User: What surface does this nanobody cover on its target, an HTH merR-type domain-containing protein from Lactobacillus?

Target: MYLKEFIQKENTTPDTVRHYIYLKLLNPGRKGKNYWFTENETDTFEAIKEFQGLGFSLQEIKDIKKLHDESCSTEKQRKQNLKLIKDKIAVINAKINKLKMQKKVLEEVGEILQIKSIIETRKK

Starting nanobody: QLQLVESGGGLVQAGGSMRLSCAASRNVNIGIMGWHRQAPGKQRELVAKIGIDSINYADSVKGRFTISRDNTKNTVYLQMNSLKVEDTAVYYCAARDLLEFQKYWGQGTQVTVSS

In silico complex, binder last:
């Protein structure tokens, strides 16, 4: 399919598709001077969107795709992908811990304010 | 090597309900799972997909179909209500493993809606 059909099918923009081509995340073929997209490009585009939804950067996705394209179904691919997953989990765990600390601080402030409110009411 | 098995298709009267199931042969916990359909003489189209933090439906099925999944059973479901004759198609389950660029497809299950 040509670019216009691909954009409509994938519910995306020309700029997004061109950016992914520039980054070599998408590598459509050609019919004449025009890009030609197949099911392979559809699958690749949707995979990139899924990885972005998981919090992977475009550079991380480039590394994943390069490894997939060069070393599919190898132990090297599995080991490197496992490391990327563990590292992403570690980043997410750090964010969770930071949010837990923020929540705890607000809970403590709220308790202090509630106690002060009770004390002021009893003085009156 | 991921295998997807659809079940639950068959014949149903217009206005009726049907539930499709798709079981994966192994854990696909974090990938996107979904349903596509292909009516005779038409291109395969997305019906619904479920990801980590999103659910998407085709406009033609919004409000009538509900996608869900049970991660403990590696199974995705499509509840189809208020069925129309236009919903008649072969319904395919699709899934993508995390870090894979290729979708895996089931064999399909026929859904026929009679008037």
């Amino acid at each position: 399919m040509y670019l216009k059909e691909f954009i409509q099918k994938e519910n995306t923009t020309p700029d997004t598709v061109r950016h992914y081509i520039y980054l070599k995340l998408l590598n459509p073929g050609r019919k004449g001077k025009n890009y030609w997209f197949t099911e392979n490009e559809t699958d690749t585009f949707e995979a990139i969107k899924e990885f972005q939804g998981l919090g992977f950067s475009l550079q991380e996705i480039k590394d994943i795709k390069k490894l997939h394209d060069e070393s599919c179904s190898t132990e090297k691919q599995r080991k490197q992908n496992l490391k990327l997953i563990k590292d992403k989990i570690a980043v997410i765990n750090a964010k969770i811990n930071k949010l837990k600390m923020q929540k705890k601080v607000l809970e403590e402030v709220g308790e202090i304010l509630q106690i002060k409110s009770i004390i002021e009411t009893r003085k009156k | 090597q991921l295998q997807l098995v659809e079940s639950g298709g068959g014949l149903v009267q217009a206005g009726g309900s049907m539930r499709l199931s798709c079981a994966a042969s192994r854990n696909v916990n974090i990938g996107i799972m979904g349903w596509h359909r292909q009516a005779p003489g038409k291109q395969r189209e997305l019906v619904a997909k479920i990801g980590i933090d999103s659910i998407n439906y085709a406009d033609s099925v919004k409000g009538r179909f509900t996608i869900s999944r049970d991660n403990t059973k590696n199974t995705v479901y499509l509840q189809m209500n208020s069925l129309k004759v236009e919903d008649t198609a072969v319904y395919y389950c699709a899934a993508r493993d995390l870090l894979e660029f290729q979708k895996y497809w089931g064999q399909g299950t026929q859904v026929t809606v009679s008037s």

Model: It covers a mostly helical face where the target's acidic D43, E46 and E50 lie beside nonpolar A47, F51, L54 and I64. The binder's CDR3 loop supplies most contacts. Every structure and outcome here is computed, and none is measured. Numbering is sequential along each chain, with no antibody scheme.

User: What comes of I to V at position 30 with R to Y at position 96?

Model: The pair is predicted to be beneficial and becomes the parent, the design that further substitutions build on. Neither residue at binder position 30 has a steady contact. Y96 still rests against target D43 and A47, but gives up arginine's backbone hydrogen bond to D43 and salt bridges with E46 and E50. The pose shifts, moving binder L98 from target L54 to A47 and E50. The new fit may outweigh the lost charge pairs.

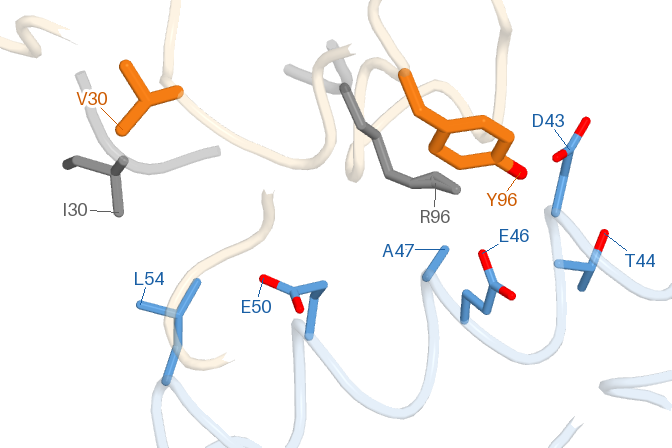
R to Y at position 96 and I to V at position 30, with old side chains gray, new ones orange, and target residues including D43, A47 and E50 blue. These views use one predicted model apiece and draw its polar contacts as dashes; only those that persist from model to model count as bonds in the text.

User: And K to N at position 49?

Model: That is predicted to be deleterious, so the parent stays. In CDR2, binder K49 forms a salt bridge with target E46, where asparagine offers only a hydrogen bond. Positive charge probably suits this spot.

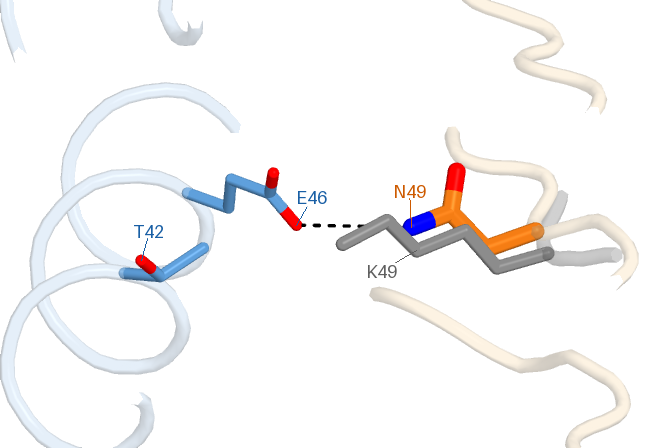
K to N at position 49, with target T42 and E46.

User: How about I to S at position 32 with E to R at position 100?

Model: The prediction is neutral, and neither is kept. In CDR1, binder position 32 stops touching target E46 and E50. R100 retains the packing and backbone hydrogen bond with target H68 but loses the side-chain bond. The contacts don't explain why these losses cost so little.

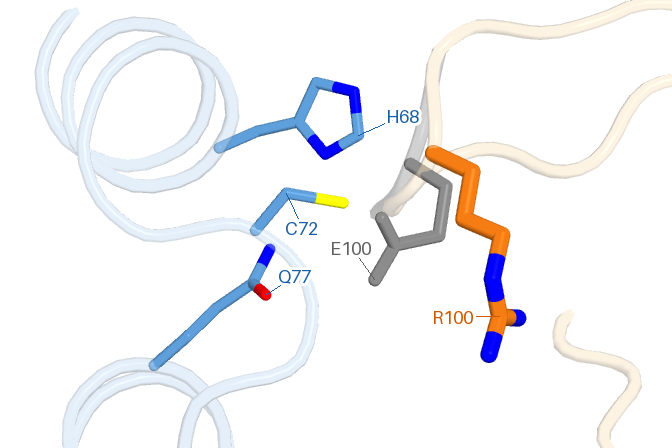
E to R at position 100, with target H68, C72 and Q77.

User: What about F to L at position 101 with K to R at position 103?

Model: This round is predicted to be strongly deleterious. In the parent, F101 nestles against target F51, I64 and K65, while K103 pairs with target E39 and D43. Both substitutions look conservative, yet the variant cannot be placed reliably, and neither can be blamed alone.

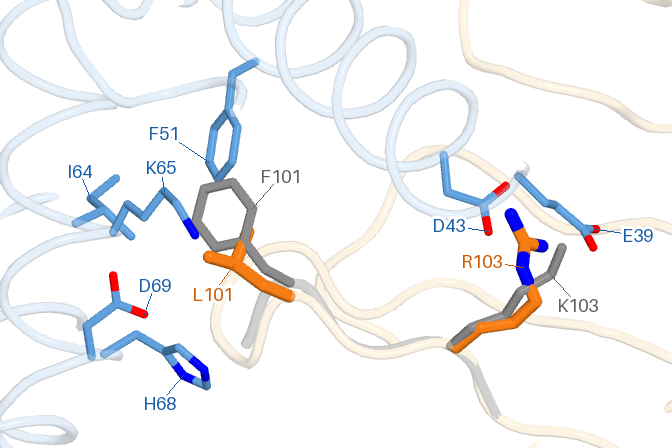
F to L at position 101 and K to R at position 103, overlaid on the parent's pose, with target E39, D43, F51 and I64.

User: And L to A at position 99 with E to R at position 100?

Model: Together they are predicted to be strongly deleterious. Binder L99 touches target F51 and N81, whereas alanine holds no steady contact, and R100 keeps only its backbone bond to target H68. Lost nonpolar bulk is a plausible cause, though it is not isolated.

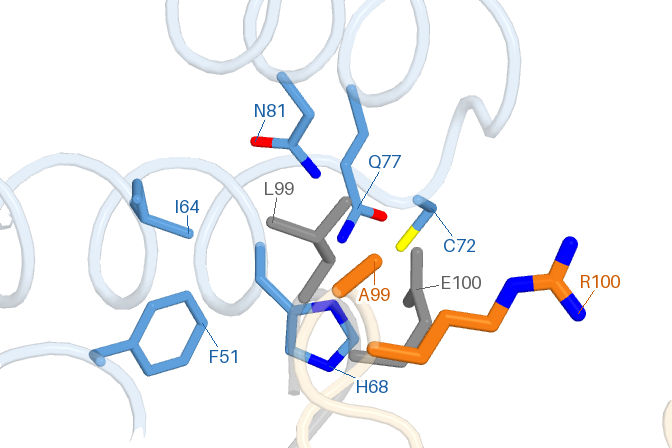
L to A at position 99 and E to R at position 100, with target F51, H68 and N81.

User: How does Q to S at position 102 fare with K to F at position 103?

Model: A strongly deleterious effect is predicted, with no trustworthy pose. Binder Q102 has no steady contact to lose, but phenylalanine cannot replace K103's salt bridges to target E39 and D43, which may account for the drop.

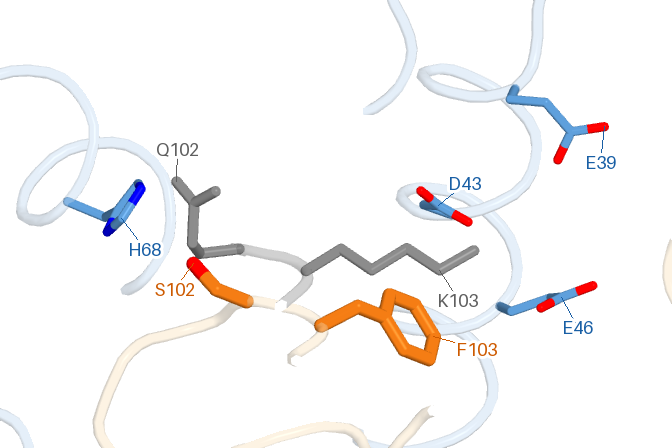
Q to S at position 102 and K to F at position 103, with target E39, D43 and E46.

User: What about I to S at position 32 with K to Y at position 103?

Model: This is predicted to be deleterious. In a shifted pose, binder S32 hydrogen-bonds to target E50, while Y103 leans on target E46 and lysine's salt bridges disappear. Binder I52 also lets go of target E50, and binder Y96 of target D43. The new contacts apparently fail to compensate.

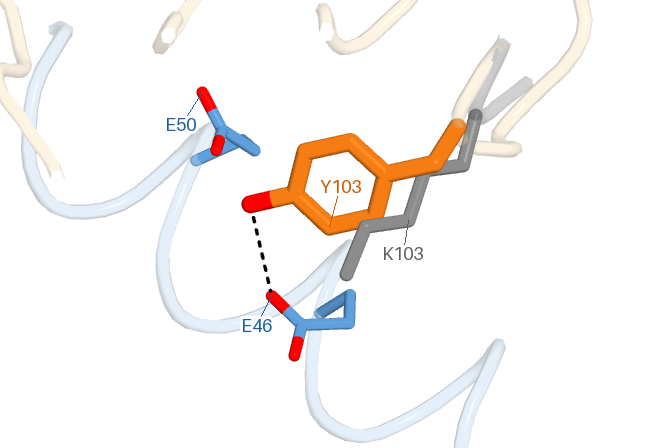
K to Y at position 103, with the parent overlaid on the new pose, beside target E46 and E50.

User: And V to I at position 30?

Model: The reversal is predicted to be neutral, so V30 stays. Isoleucine reaches target L54 to no evident advantage. This suggests that the first round's gain comes from binder position 96.

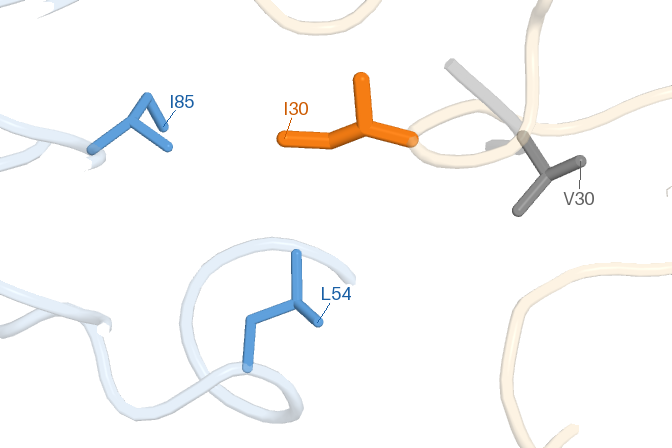
V to I at position 30, with target L54 and I85.

User: What comes of Y to M at position 96 with E to R at position 100?

Model: They are predicted to be beneficial, and both enter the parent. Binder M96 lies against target E46 as well as D43 and A47, while R100 only grazes target H68. As the pose shifts, binder F101 gains target T44 and A47, and binder I32 takes over from I52 in making a backbone hydrogen bond with target E50. Flexible methionine may let the loop settle more closely, but the credit belongs to the pair.

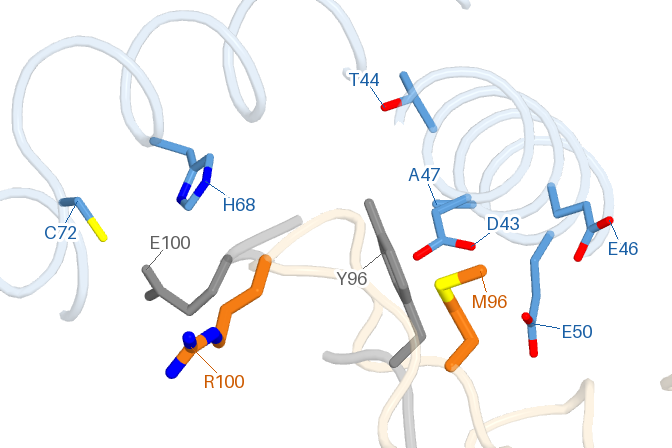
Y to M at position 96 and E to R at position 100, with target D43, E46, A47 and H68.

User: How about F to Y at position 101?

Model: It is predicted to be strongly deleterious. Binder F101 sits among target T44, A47, F51, I61, I64 and K65. Tyrosine loses T44, I61 and I64 and picks up H68, while binder L99 leaves target N81. The added hydroxyl probably fits poorly in this snug, largely nonpolar pocket.

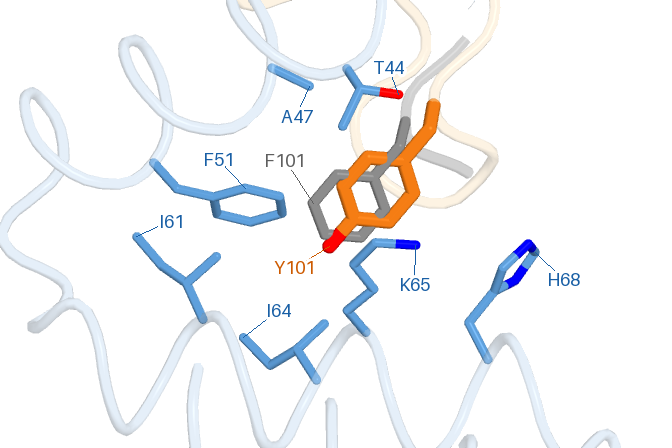
F to Y at position 101, with target F51, I61, I64 and H68.

User: And M to R at position 96 with F to Y at position 101?

Model: The prediction is strongly deleterious. No dependable pose emerges, so new contacts cannot be read. Tyrosine is already costly alone, and restoring the binder's original R96 does not rescue it.

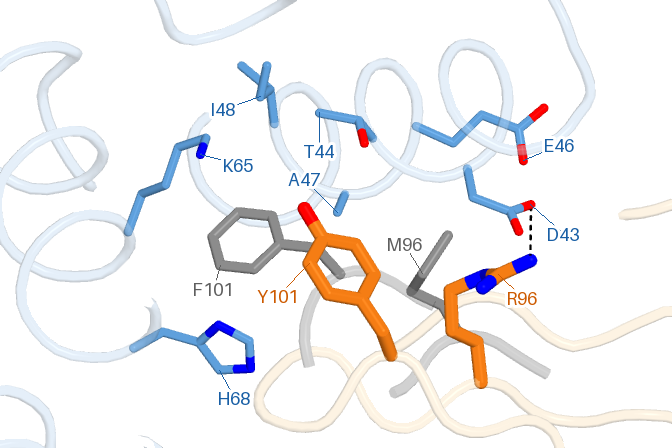
M to R at position 96 and F to Y at position 101, with target D43, E46, A47 and K65.

User: What about M to H at position 96?

Model: Histidine is predicted to be deleterious. It touches target E46 but loses D43 and A47, which methionine and tyrosine both cover. Its compact polar ring seems less able to lie along that helix.

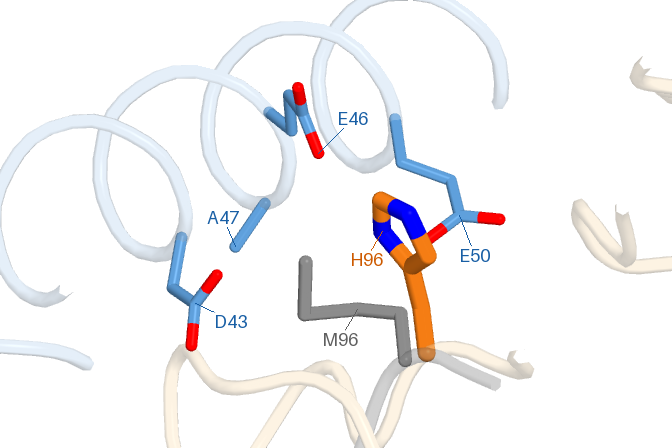
M to H at position 96, with target D43, E46 and A47.

User: How does K to N at position 103 fare?

Model: A deleterious effect is predicted. Asparagine keeps the packing and backbone bond with target D43 and even adds a hydrogen bond, but the salt bridges to target D43 and E46 vanish. Since this substitution comes alone, it points to the value of lysine's charge.

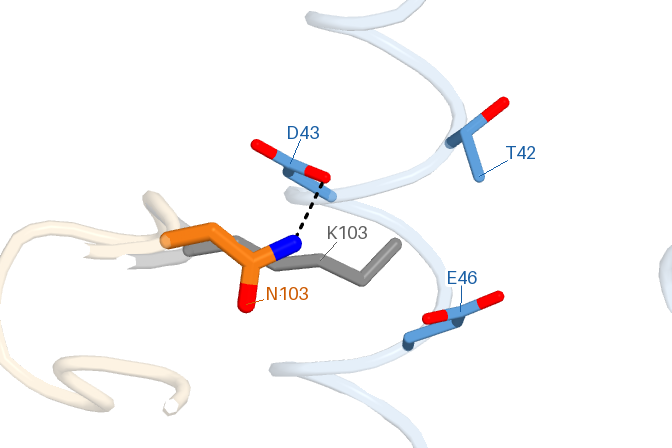
K to N at position 103, with target D43 and E46.

User: And F to Y at position 101 with Q to R at position 102?

Model: This round is predicted to be strongly deleterious. Binder Y101 again misses target I61 and I64, and either residue at position 102 merely brushes target D43. The result resembles that of tyrosine alone.

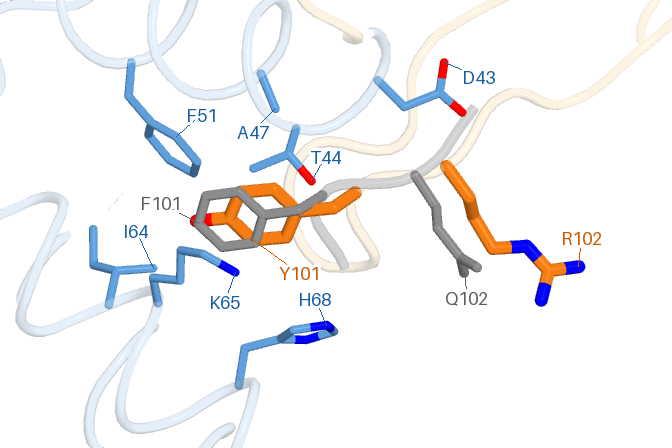
F to Y at position 101 and Q to R at position 102, with target D43, F51 and I64.

User: What about I to S at position 32?

Model: Serine is predicted to be beneficial and joins the parent. It keeps the backbone hydrogen bond with target E50 and adds one through its hydroxyl, while binder M96 now reaches E50 too. A small donor plausibly suits that carboxylate. Serine's earlier rounds involve another parent and a second substitution: it makes no steady contact in the neutral one, and comes with the loss of binder K103 in the deleterious one.

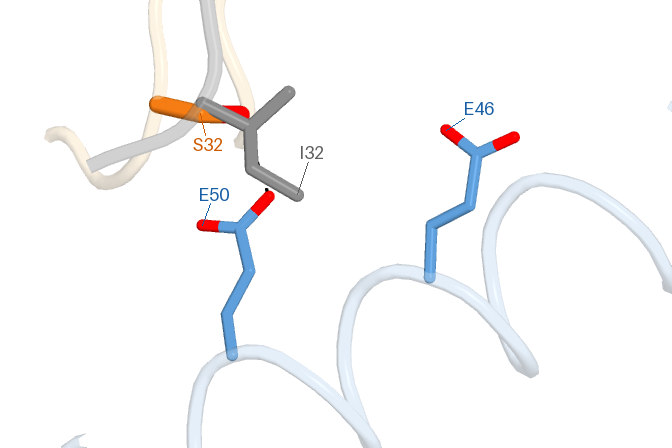
I to S at position 32, with target E46 and E50.

User: How about F to W at position 101 with K to F at position 103?

Model: The pair is predicted to be strongly deleterious. Binder W101 gains target I48 and H68 but loses I61, and F103 stays against target D43 and E46 without salt bridges. The bridge from binder framework residue R44 to target E39 also goes. Excess bulk and lost charge may both contribute.

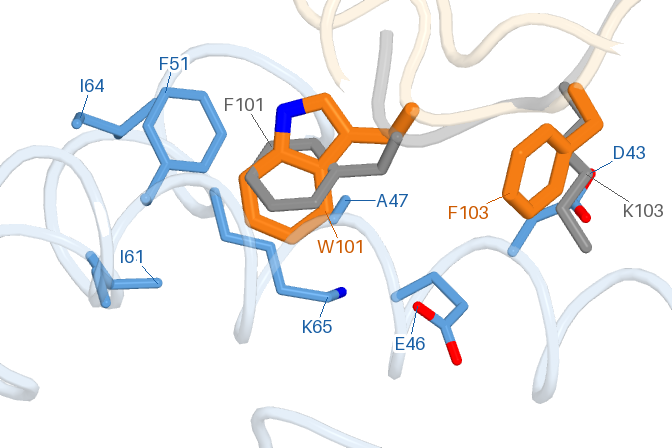
F to W at position 101 and K to F at position 103, with target D43, E46, F51 and I61.

User: Which design ranks highest overall?

Model: The one carrying V30, S32, M96 and R100, which is predicted to be far better than the start and has a confidently modelled interface.

Its sequence: QLQLVESGGGLVQAGGSMRLSCAASRNVNVGSMGWHRQAPGKQRELVAKIGIDSINYADSVKGRFTISRDNTKNTVYLQMNSLKVEDTAVYYCAAMDLLRFQKYWGQGTQVTVSS

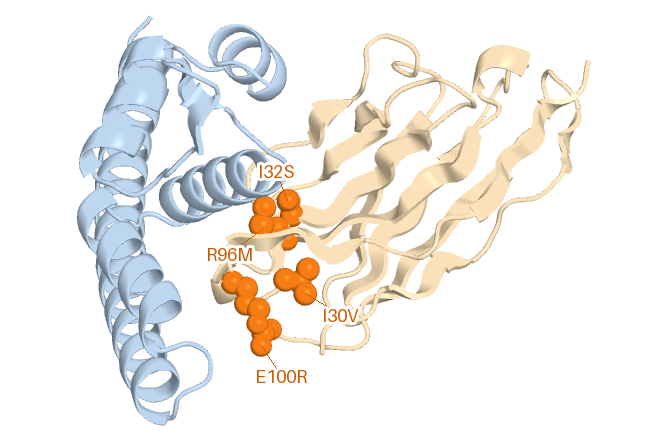
The whole final complex, with the target pale blue, the binder pale orange and side chains that differ from the start as orange spheres.

User: What does this target want from a binder?

Model: The predictions favor a nonpolar CDR3 core with polar partners for the neighboring acids. Binder F101 fills the pocket around target F51, I61 and I64, supported by binder L98 on target A47 and F51, and binder L99 on target N81. At binder position 96, they favor an uncharged side chain such as methionine that lies along target D43 and A47.

Around that core, they favor positive charge at binder positions 103 and 49 and, in this pose, a small hydrogen-bond donor at position 32 for target E50. Position 30 accepts valine or isoleucine, and R100 has no separately shown benefit.

They disfavor tyrosine at binder position 101, histidine at 96 and asparagine in place of either lysine. Leucine or tryptophan at 101, alanine at 99, and arginine or aromatics at 103 also look risky, though each appears only alongside another substitution.